# Minibinder design against a Bacteroidota thioredoxin domain-containing protein

The target is a thioredoxin domain-containing protein from Bacteroidota.

Target sequence: MYHLMRKASFSFLFIFYVAISAVAQSSNAVRITDEVMVKDSSGAVYAASVWRSLLATGKYSLRPFVLNNKDSGFLLVHLSEEEQAKRLGNLPRPRESPFFTTGKKPLSFSGKDLHGNKYKLKDLEGKVVVLSFWFVACNPCRMEIPELNKLADEYKDSSKVVFLAVALDPTYEVEKFLEKIPFHYNIISDGRYISSLYRITGYPTHAVIDKTGKVIFHATGYGVATLPWLRKTIAGALL

Starting binder sequence: MSERQRELVRLFAEAEELEEKYPDFFSVELYLDLETGEFVIRYVEPYPEDPDDPEDAAALEEFRALEAKFFEFLGR

The predicted pose of the binder on its target:
């Protein structure tokens, strides 16, 4: 019986994605095309490339307006922090990468970070390990770094989580990049041998390995759901 | 903007009006379709708690009328 949820808990259902849109068959969904009128409250009109980029941040939404039969479209609205958090919490899990297998222990690697600290993945059992695979010329990788830094900083005093970023580039190029854009993960440069171990061909790629050494999350590519799911996965793995 | 897209805007404006009228039963949500990279507008189907309550019955009736318009828009 569904009616208890309408009054006591929520007035609506969550947004659910990709495989579930295909399986759940939402007859309620309609597609917004590039031809719709989108403006803000000041009356500024937005090109489709711009409002799509703004929506992709997760900080904006659209509301319909109909002023008269000839003057209609969508208002681009800024979501409150509470609304953003609610929406992000309802985002579906990102599609898994082809490079890892959830529930399996990945192949181990050894590497040294830019400060000389040595890592061997199999020796990190007992801790949650967060892997990022990237390279300095990767634009979508760079777009994630500010939020990845916030995530890493949440655990900067914890001995229970290890953040490792495997850069393809040689040490000198990574260090030059870091002068302009700080990255708060422990960084292993010259990491092409590690990426090749997993046959990684898409960037960015993220993986979370739980305390038993098993992959519990992995994803490839840039997306609005990646950071919320990383944060949720790490927190859950520490319980 | 094409007439089809104007009709889409009108349908979502009607949905927003129903959300205002029956705030316990409706929401309109926007999400990103990760496979296509397209943004999609949805509404959530109401589930009345008490089928004998006149407000719940009225909300369901108005939702079904709007739902029929969406089905027609989608060609179903």
């Amino acid at each position: 019986m569904y009616h208890l949820m309408r009054k006591a808990s929520f007035s609506f259902l969550f947004i659910f994605y990709v495989a579930i849109s295909a399986v759940a068959q939402s007859s309620n969904a309609v597609r917004i095309t590039d031809e719709v009128m989108v403006k803000d409250s000041s009356g500024a009109v937005y090109a489709a490339s711009v409002w799509r980029s703004l929506l992709a941040t997760g900080k904006y939404s659209l509301r319909p307006f109909v002023l008269n039969n000839k003057d209609s479209g969508f208002l681009l609205v800024h979501l409150s922090e509470e609304e953003q958090a609610k929406r992000l919490g309802n985002l579906p899990r990102p599609r898994e990468s082809p490079f890892f297998t959830t529930g399996k222990k990945p192949l181990s690697f050894s590497g040294k970070d830019l400060h000389g600290n040595k890592y061997k993945l199999k020796d990190l059992e007992g801790k949650v390990v967060v892997l990022s695979f990237w390279f300095v010329a990767c634009n979508p990788c760079r777009m994630e770094i500010p939020e990845l830094n916030k995530l890493a900083d949440e655990y900067k005093d914890s001995s229970k989580v290890v953040f490792l970023a495997v850069a393809l580039d040689p040490t000198y190029e990574v260090e030059k990049f870091l002068e302009k854009i700080p990255f708060h993960y422990n960084i292993i440069s010259d990491g092409r041998y590690i990426s090749s171990l997993y046959r990684i061909t898409g960037y960015p790629t993220h993986a979370v390995i739980d305390k038993t050494g098993k992959v519990i999350f992995h994803a490839t590519g840039y997306g609005v759901a990646t950071l919320p799911w990383l944060r949720k996965t790490i927190a859950g793995a520490l319980l | 903007m094409s007439e089809r897209q104007r009709e889409l805007v009108r349908l979502f404006a009607e949905a927003e009006e129903l959300e205002e009228k029956y705030p316990d039963f409706f929401s309109v949500e926007l999400y990103l379709d990760l496979e296509t990279g397209e943004f999609v507008i949805r509404y959530v189907e109401p589930y009345p708690e008490d089928p004998d309550d006149p407000e719940d019955a009225a909300a369901l009736e108005e939702f079904r009328a709007l739902e029929a318009k969406f089905f027609e828009f989608l060609g179903r």

All structures and effects described here come from prediction, and no binding has been measured.

## 1. Glu38Arg/Tyr47His

Glu38Arg/Tyr47His is predicted to leave the binder's hold on the target looser than that of the baseline, the best design so far and here the starting one. Binder Glu38, on strand 2, lies against target Arg31, while loop residue Tyr47 has no consistent contact. The variant cannot be placed reliably. Repulsion between arginines is a plausible cause, though the mutations are not tested separately.

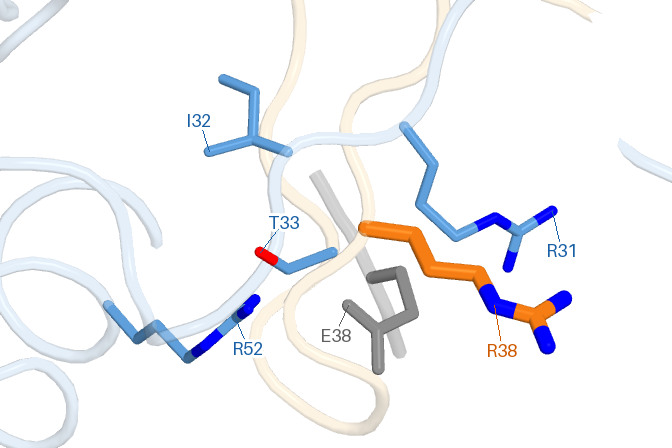
Glu38Arg overlaid on the baseline pose near target Arg31 and Arg52, with the old side chain gray, the new one orange and target residues blue. These views use one predicted model apiece and draw its polar contacts as dashes; some don't hold up in repeat predictions, and the text doesn't count them.

## 2. Met1Ile/Gly37Ser

For Met1Ile/Gly37Ser, predicted binding is lower. In the baseline, the binder's N-terminal Met1 rests on target Val36, and Gly37 on strand 2 only grazes target Arg52. No dependable pose emerges for the variant, and these modest contacts do not explain the decline.

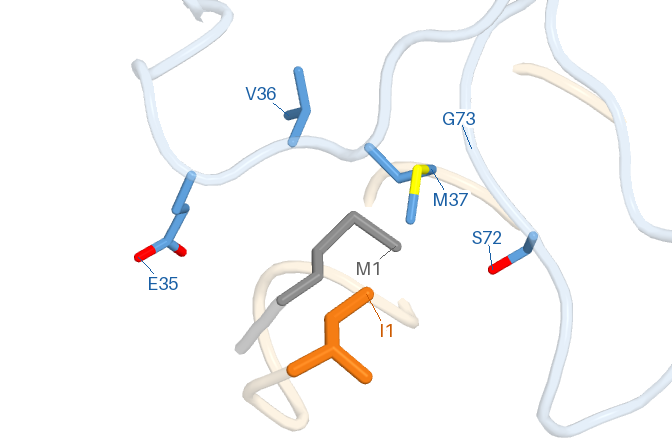
Met1Ile overlaid on the baseline pose near target Glu35, Val36 and Met37.

## 3. Glu29Asp/Leu30Val

The binder bearing Glu29Asp/Leu30Val is predicted to stick to the target far better than the baseline. Both positions lie on strand 1 and previously only brushed the target. Now binder Asp29 forms a salt bridge with target Arg87, and Val30 packs against target Ile32.

The pose shifts, adding packing of binder Val9 on target Pro64 and binder Val40 on target Val30, while the salt bridge from binder Asp56 to target Lys7 is among the contacts lost. The shorter side chains may let strand 1 settle closer, but neither can be credited alone. This variant becomes the baseline.

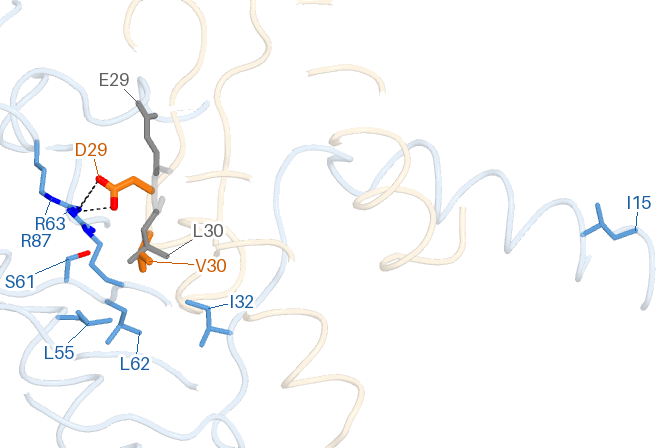
Glu29Asp/Leu30Val with target Ile32, Leu62 and Arg87.

## 4. Phe39Leu/Val40Leu

Judged against the baseline, Phe39Leu/Val40Leu confers greatly diminished predicted binding. Both mutations fall on strand 2. Binder Phe39 pairs its backbone with target Ile32 and covers target Arg52, Leu55 and Ala56, while Val40 lies along target Ala29, Val30 and Arg31. The variant has no reliable pose. Leucine lacks both the flat ring of phenylalanine and the strand-favoring branching of valine, so either loss could matter.

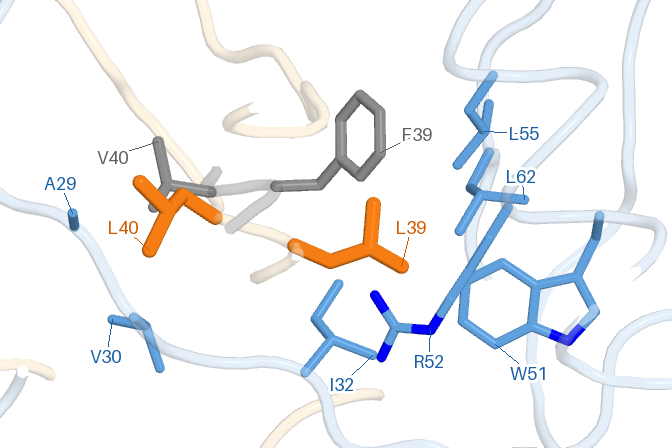
Phe39Leu/Val40Leu with target Ala29, Val30, Ile32, Arg52 and Leu55.

## 5. Tyr43Arg/Glu45Asp

Tyr43Arg/Glu45Asp loosens the binder's modelled hold on the target. On strand 2, Arg43 keeps the tyrosine's hydrogen bond to the target Ser27 backbone and its backbone pairing with target Asn28, but gives up a further hydrogen bond to Asn28. Loop position 45 only skims Asn28 with either acid. These small changes do not clearly account for the result.

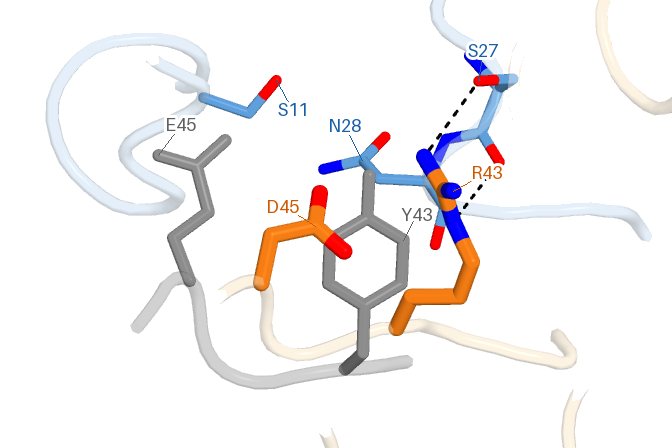
Tyr43Arg/Glu45Asp with target Ser11, Ser27 and Asn28.

## 6. Gln5Leu/Phe39Trp

For Gln5Leu/Phe39Trp, predicted binding is about steady. On helix 1, Leu5 still packs against target Glu35 and Val36 but cannot make the glutamine's hydrogen bonds to target Thr33 and Glu35. Binder Trp39 retains the phenylalanine's backbone pairing and its contacts with target Arg52, Leu55 and Ala56. This suggests that the hydrogen bonds are dispensable and that a larger ring fits. The baseline is unchanged.

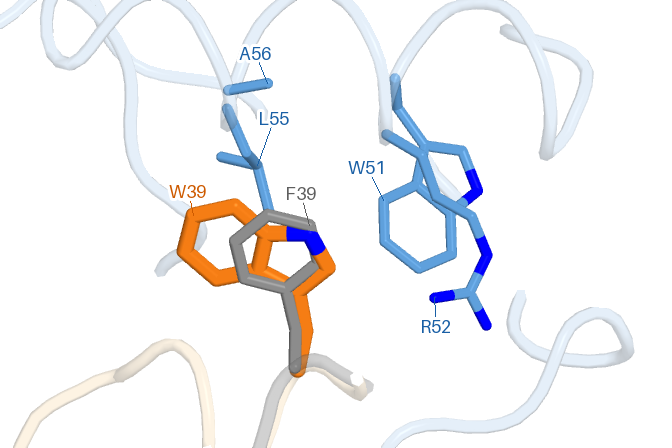
Phe39Trp with target Trp51, Arg52, Leu55 and Ala56.

## 7. Glu38Asp/Tyr43Leu

The binder bearing Glu38Asp/Tyr43Leu is expected to stick about as well as the baseline. Binder Asp38 forms a salt bridge with target Arg31, where the longer glutamate reached Arg52. Leu43 keeps a backbone hydrogen bond to target Asn28 but loses the tyrosine's other contacts. New packing, including binder Phe71 on target Asn28, may compensate. Neither mutation is carried forward.

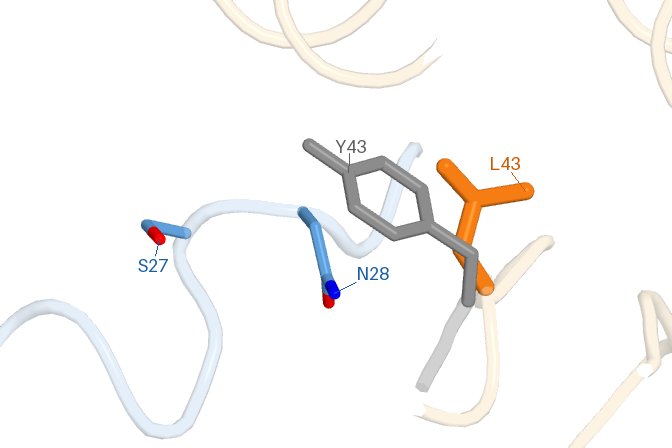
Tyr43Leu with target Ser27 and Asn28.

## 8. Arg6Trp/Tyr43Phe

Relative to the baseline, Arg6Trp/Tyr43Phe confers sharply diminished predicted binding. Binder Arg6 on helix 1 donates a hydrogen bond to the backbone of target Asn69, and Tyr43 bonds to that of target Ser27. The variant replaces both polar tips and has no convincing pose. Since Leu43 loses the Ser27 bond without an overall penalty, the bulky Trp6 is the likelier cause, though this is an inference.

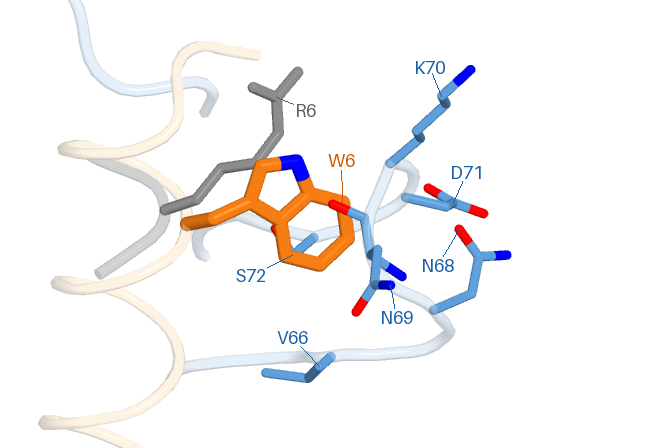
Arg6Trp overlaid on the baseline pose near target Val66, Asn69 and Lys70.

## 9. Tyr31Arg/Tyr43Trp

Tyr31Arg/Tyr43Trp leaves the binder's predicted hold on the target tighter. The pose shifts, and binder Trp43 gives up the hydrogen bond to target Ser27, keeps backbone pairing with Asn28 and extends its packing to target Ala29 and Val30. Position 31 on strand 1 only grazes target Asn90 before and after. The broad indole covering more of the target strand is the more visible explanation, but it is not isolated. Both mutations enter the baseline.

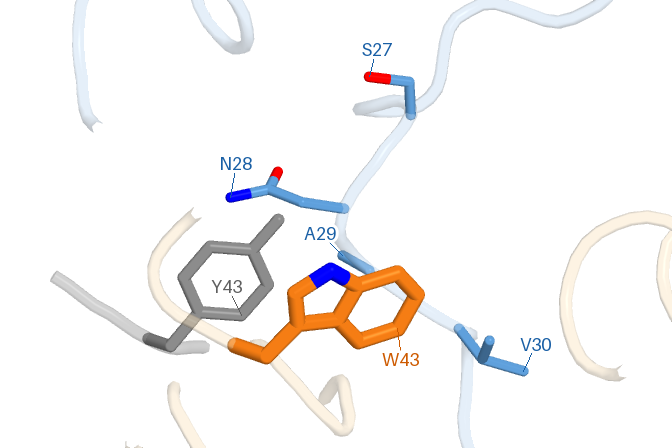
Tyr43Trp with target Ser27, Asn28, Ala29 and Val30.

## 10. Val9Ala/Glu45Lys

For Val9Ala/Glu45Lys, predicted binding is much lower. Binder Val9 on helix 1 sits against target Pro64, Gly73 and Phe74, whereas Glu45 makes only glancing contact with target Arg6, Phe10 and Ser11. The variant cannot be positioned with confidence. Alanine probably leaves the hydrophobic patch underfilled, and the charge reversal near target Arg6 may also contribute.

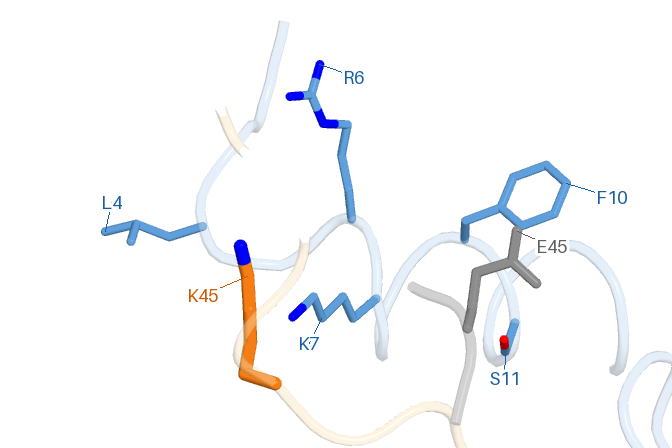
Glu45Lys overlaid on the baseline pose near target Arg6, Lys7 and Phe10.

## 11. Phe39Pro/Val44Ser

The binder bearing Phe39Pro/Val44Ser is predicted to stick better than the baseline. Pro39 keeps the backbone hydrogen bond with target Ile32, which proline can accept through its carbonyl, and packs against target Ile32, Trp51 and Arg52. Loop residue Ser44 just reaches target Asn28, where valine had no steady contact.

As the pose shifts, binder Leu32 takes over target Leu55 and Ala56 from the phenylalanine, and binder Val30 gains a backbone hydrogen bond to target Ser61. The compact proline may make room for strand 1, although Ser44 could share in the effect. Both mutations are carried forward.

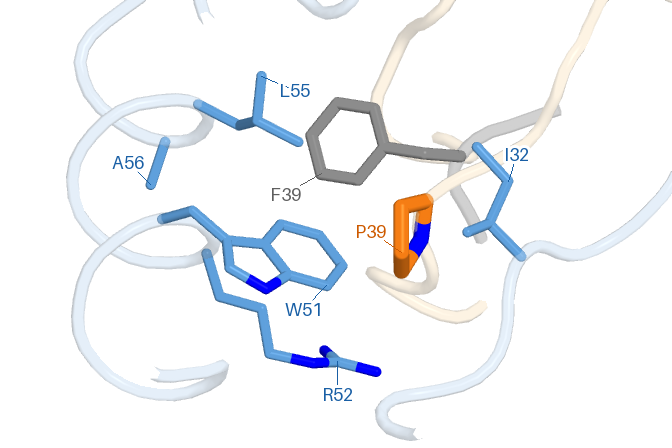
Phe39Pro with target Ile32, Trp51, Arg52, Leu55 and Ala56.

## 12. Gln5Ile/Val40Trp

Set against the baseline, Gln5Ile/Val40Trp confers diminished binding in the prediction. Binder Trp40 touches the same target residues as valine, Ala29, Val30 and Arg31, so its bulk brings no new partner. Ile5 adds target Glu35 to its contact with Val36. Elsewhere, binder Met1 leaves target Val36 and binder Arg10 gains a hydrogen bond to target Asn69. The contacts offer no clear reason for the decline.

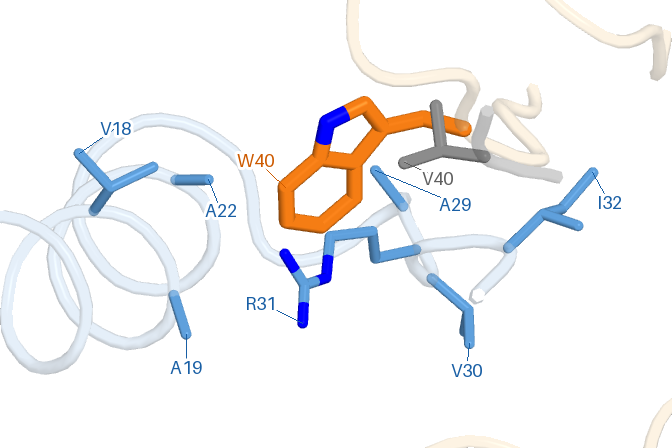
Val40Trp with target Ala29, Val30, Arg31 and Ile32.

## 13. Arg42Ser/Glu45Pro

Arg42Ser/Glu45Pro is expected to loosen the binder's hold on the target. On strand 2, Arg42 packs against target Ala29, which the short serine hardly reaches. Pro45 loses the hydrogen bond that Glu45 makes to target Asn28 in the current pose. Binder Leu34 also parts from target Leu91, and Pro39 from target Arg52, suggesting that changes at this end of the strand loosen the other end too.

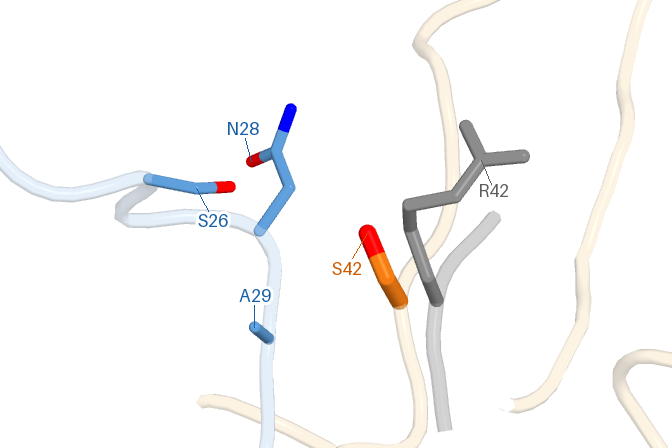
Arg42Ser with target Ser26, Asn28 and Ala29.

## 14. Pro39Ser/Val40Glu

For Pro39Ser/Val40Glu, computed binding is lower. Binder Ser39 preserves backbone pairing with target Ile32 but loses the proline's packing on Ile32, Trp51 and Arg52. Glu40 contacts only target Ala29 and forms no salt bridge with nearby Arg31. Binder Leu32 also loses target Leu55. Backbone pairing alone appears insufficient without nonpolar side chains to cover this surface.

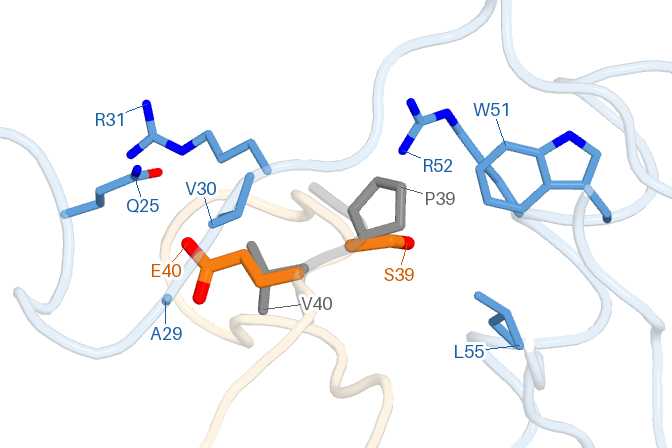
Pro39Ser/Val40Glu with target Ala29, Val30, Arg31, Trp51 and Arg52.

## 15. Ile41Val/Arg76Glu

The binder bearing Ile41Val/Arg76Glu is predicted to stick roughly as well as the baseline. On strand 2, Val41 keeps backbone pairing with target Val30 and packing on Ile32, but no longer reaches target Phe74. The binder's C-terminal position 76 has no consistent contact with either charge. A slightly smaller branched side chain seems adequate at 41, and the baseline stays as it is.

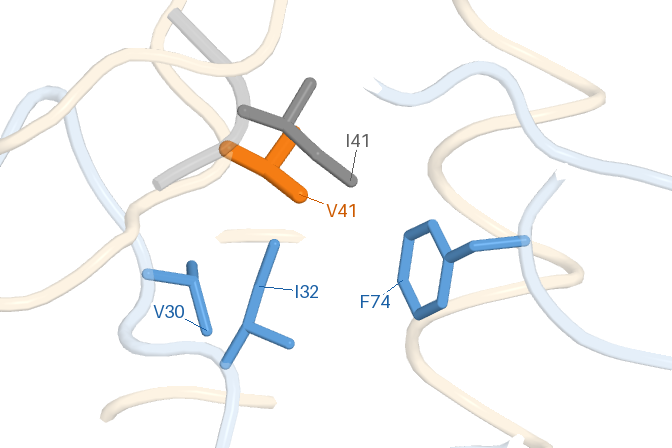
Ile41Val with target Val30, Ile32 and Phe74.

## 16. Val40Leu/Ile41Glu

Judged against the baseline, Val40Leu/Ile41Glu confers far poorer predicted binding, and no reliable pose remains. Binder Ile41 normally packs against target Ile32 and Phe74, where burying a carboxylate is likely to be costly. Leu40 replaces the valine lying along target Ala29 to Arg31. It also appears in the much weaker variant 4, so it may share responsibility.

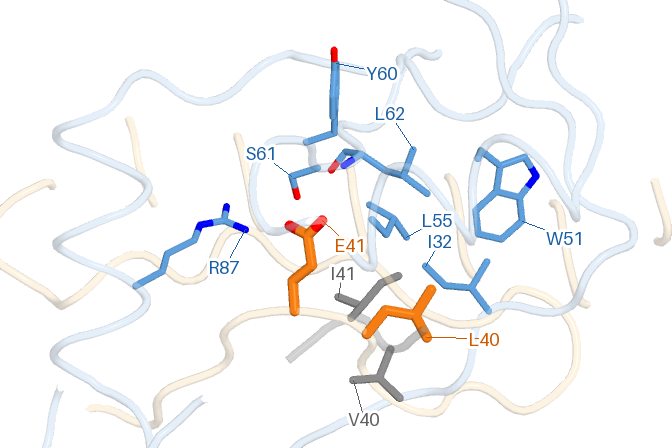
Val40Leu/Ile41Glu overlaid on the baseline pose near target Ile32, Trp51, Leu55 and Leu62.

## 17. Arg31Leu/Ile41Glu

Arg31Leu/Ile41Glu leaves the binder's modelled hold on the target much looser. In the baseline, binder Arg31 packs against target Arg87 despite their like charges. Leucine removes that repulsion, yet the variant has no dependable pose. Glu41 again takes the place of the isoleucine facing target Ile32 and Phe74, and a large loss with different accompanying mutations points to this charge as the probable cause.

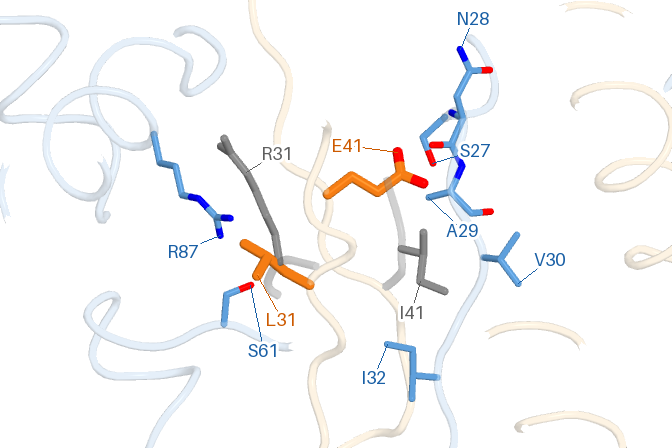
Arg31Leu/Ile41Glu overlaid on the baseline pose near target Val30, Ile32 and Arg87.

## Final design

The best design is variant 11, which carries Glu29Asp/Leu30Val/Tyr31Arg/Phe39Pro/Tyr43Trp/Val44Ser. It is predicted to bind far better than the starting design, with a confidently modelled interface.

Final binder sequence: MSERQRELVRLFAEAEELEEKYPDFFSVDVRLDLETGEPVIRWSEPYPEDPDDPEDAAALEEFRALEAKFFEFLGR

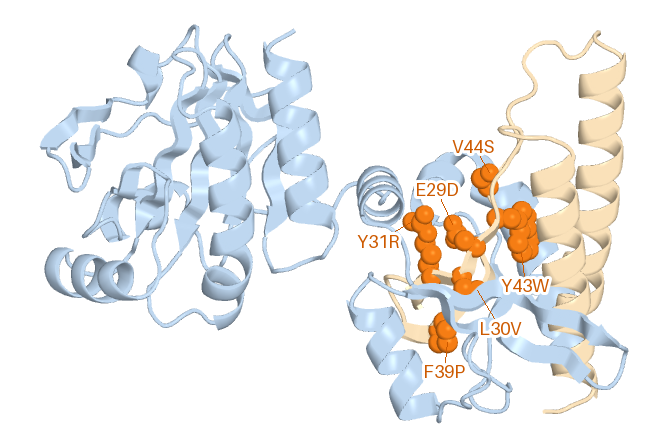
The whole final complex, with the target pale blue, the binder pale orange and the side chains that differ from the start as orange spheres.

## What the target wants from a binder

The predictions favor a binder strand that pairs with the target backbone at Asn28, Val30 and Ile32, through binder positions 43, 41 and 39. Its side chains should cover the adjoining surface: proline at 39 against target Trp51, valine at 40, isoleucine or valine at 41, and tryptophan at 43. The favored design also keeps Arg42 against target Ala29, Glu45 bonded to target Asn28, and an acid at 38 between target Arg31 and Arg52.

On strand 1, the predictions favor short side chains, with binder Asp29 beside target Arg87 and binder Val30 against target Ile32 and Leu62, while Leu32 covers target Leu55 and Ala56. Helix 1 supplies nonpolar packing from Val9 and Phe12 on target Pro64 and Phe74, and a salt bridge from Glu16 to target Arg63.

The clearest thing to avoid is an acid at binder position 41. Variants that replace Val40, shrink Val9, or place serine at 39, arginine at 38 or tryptophan at 6 also have weaker predicted binding. Mutations are always tested in pairs, so these preferences for individual positions remain inferences.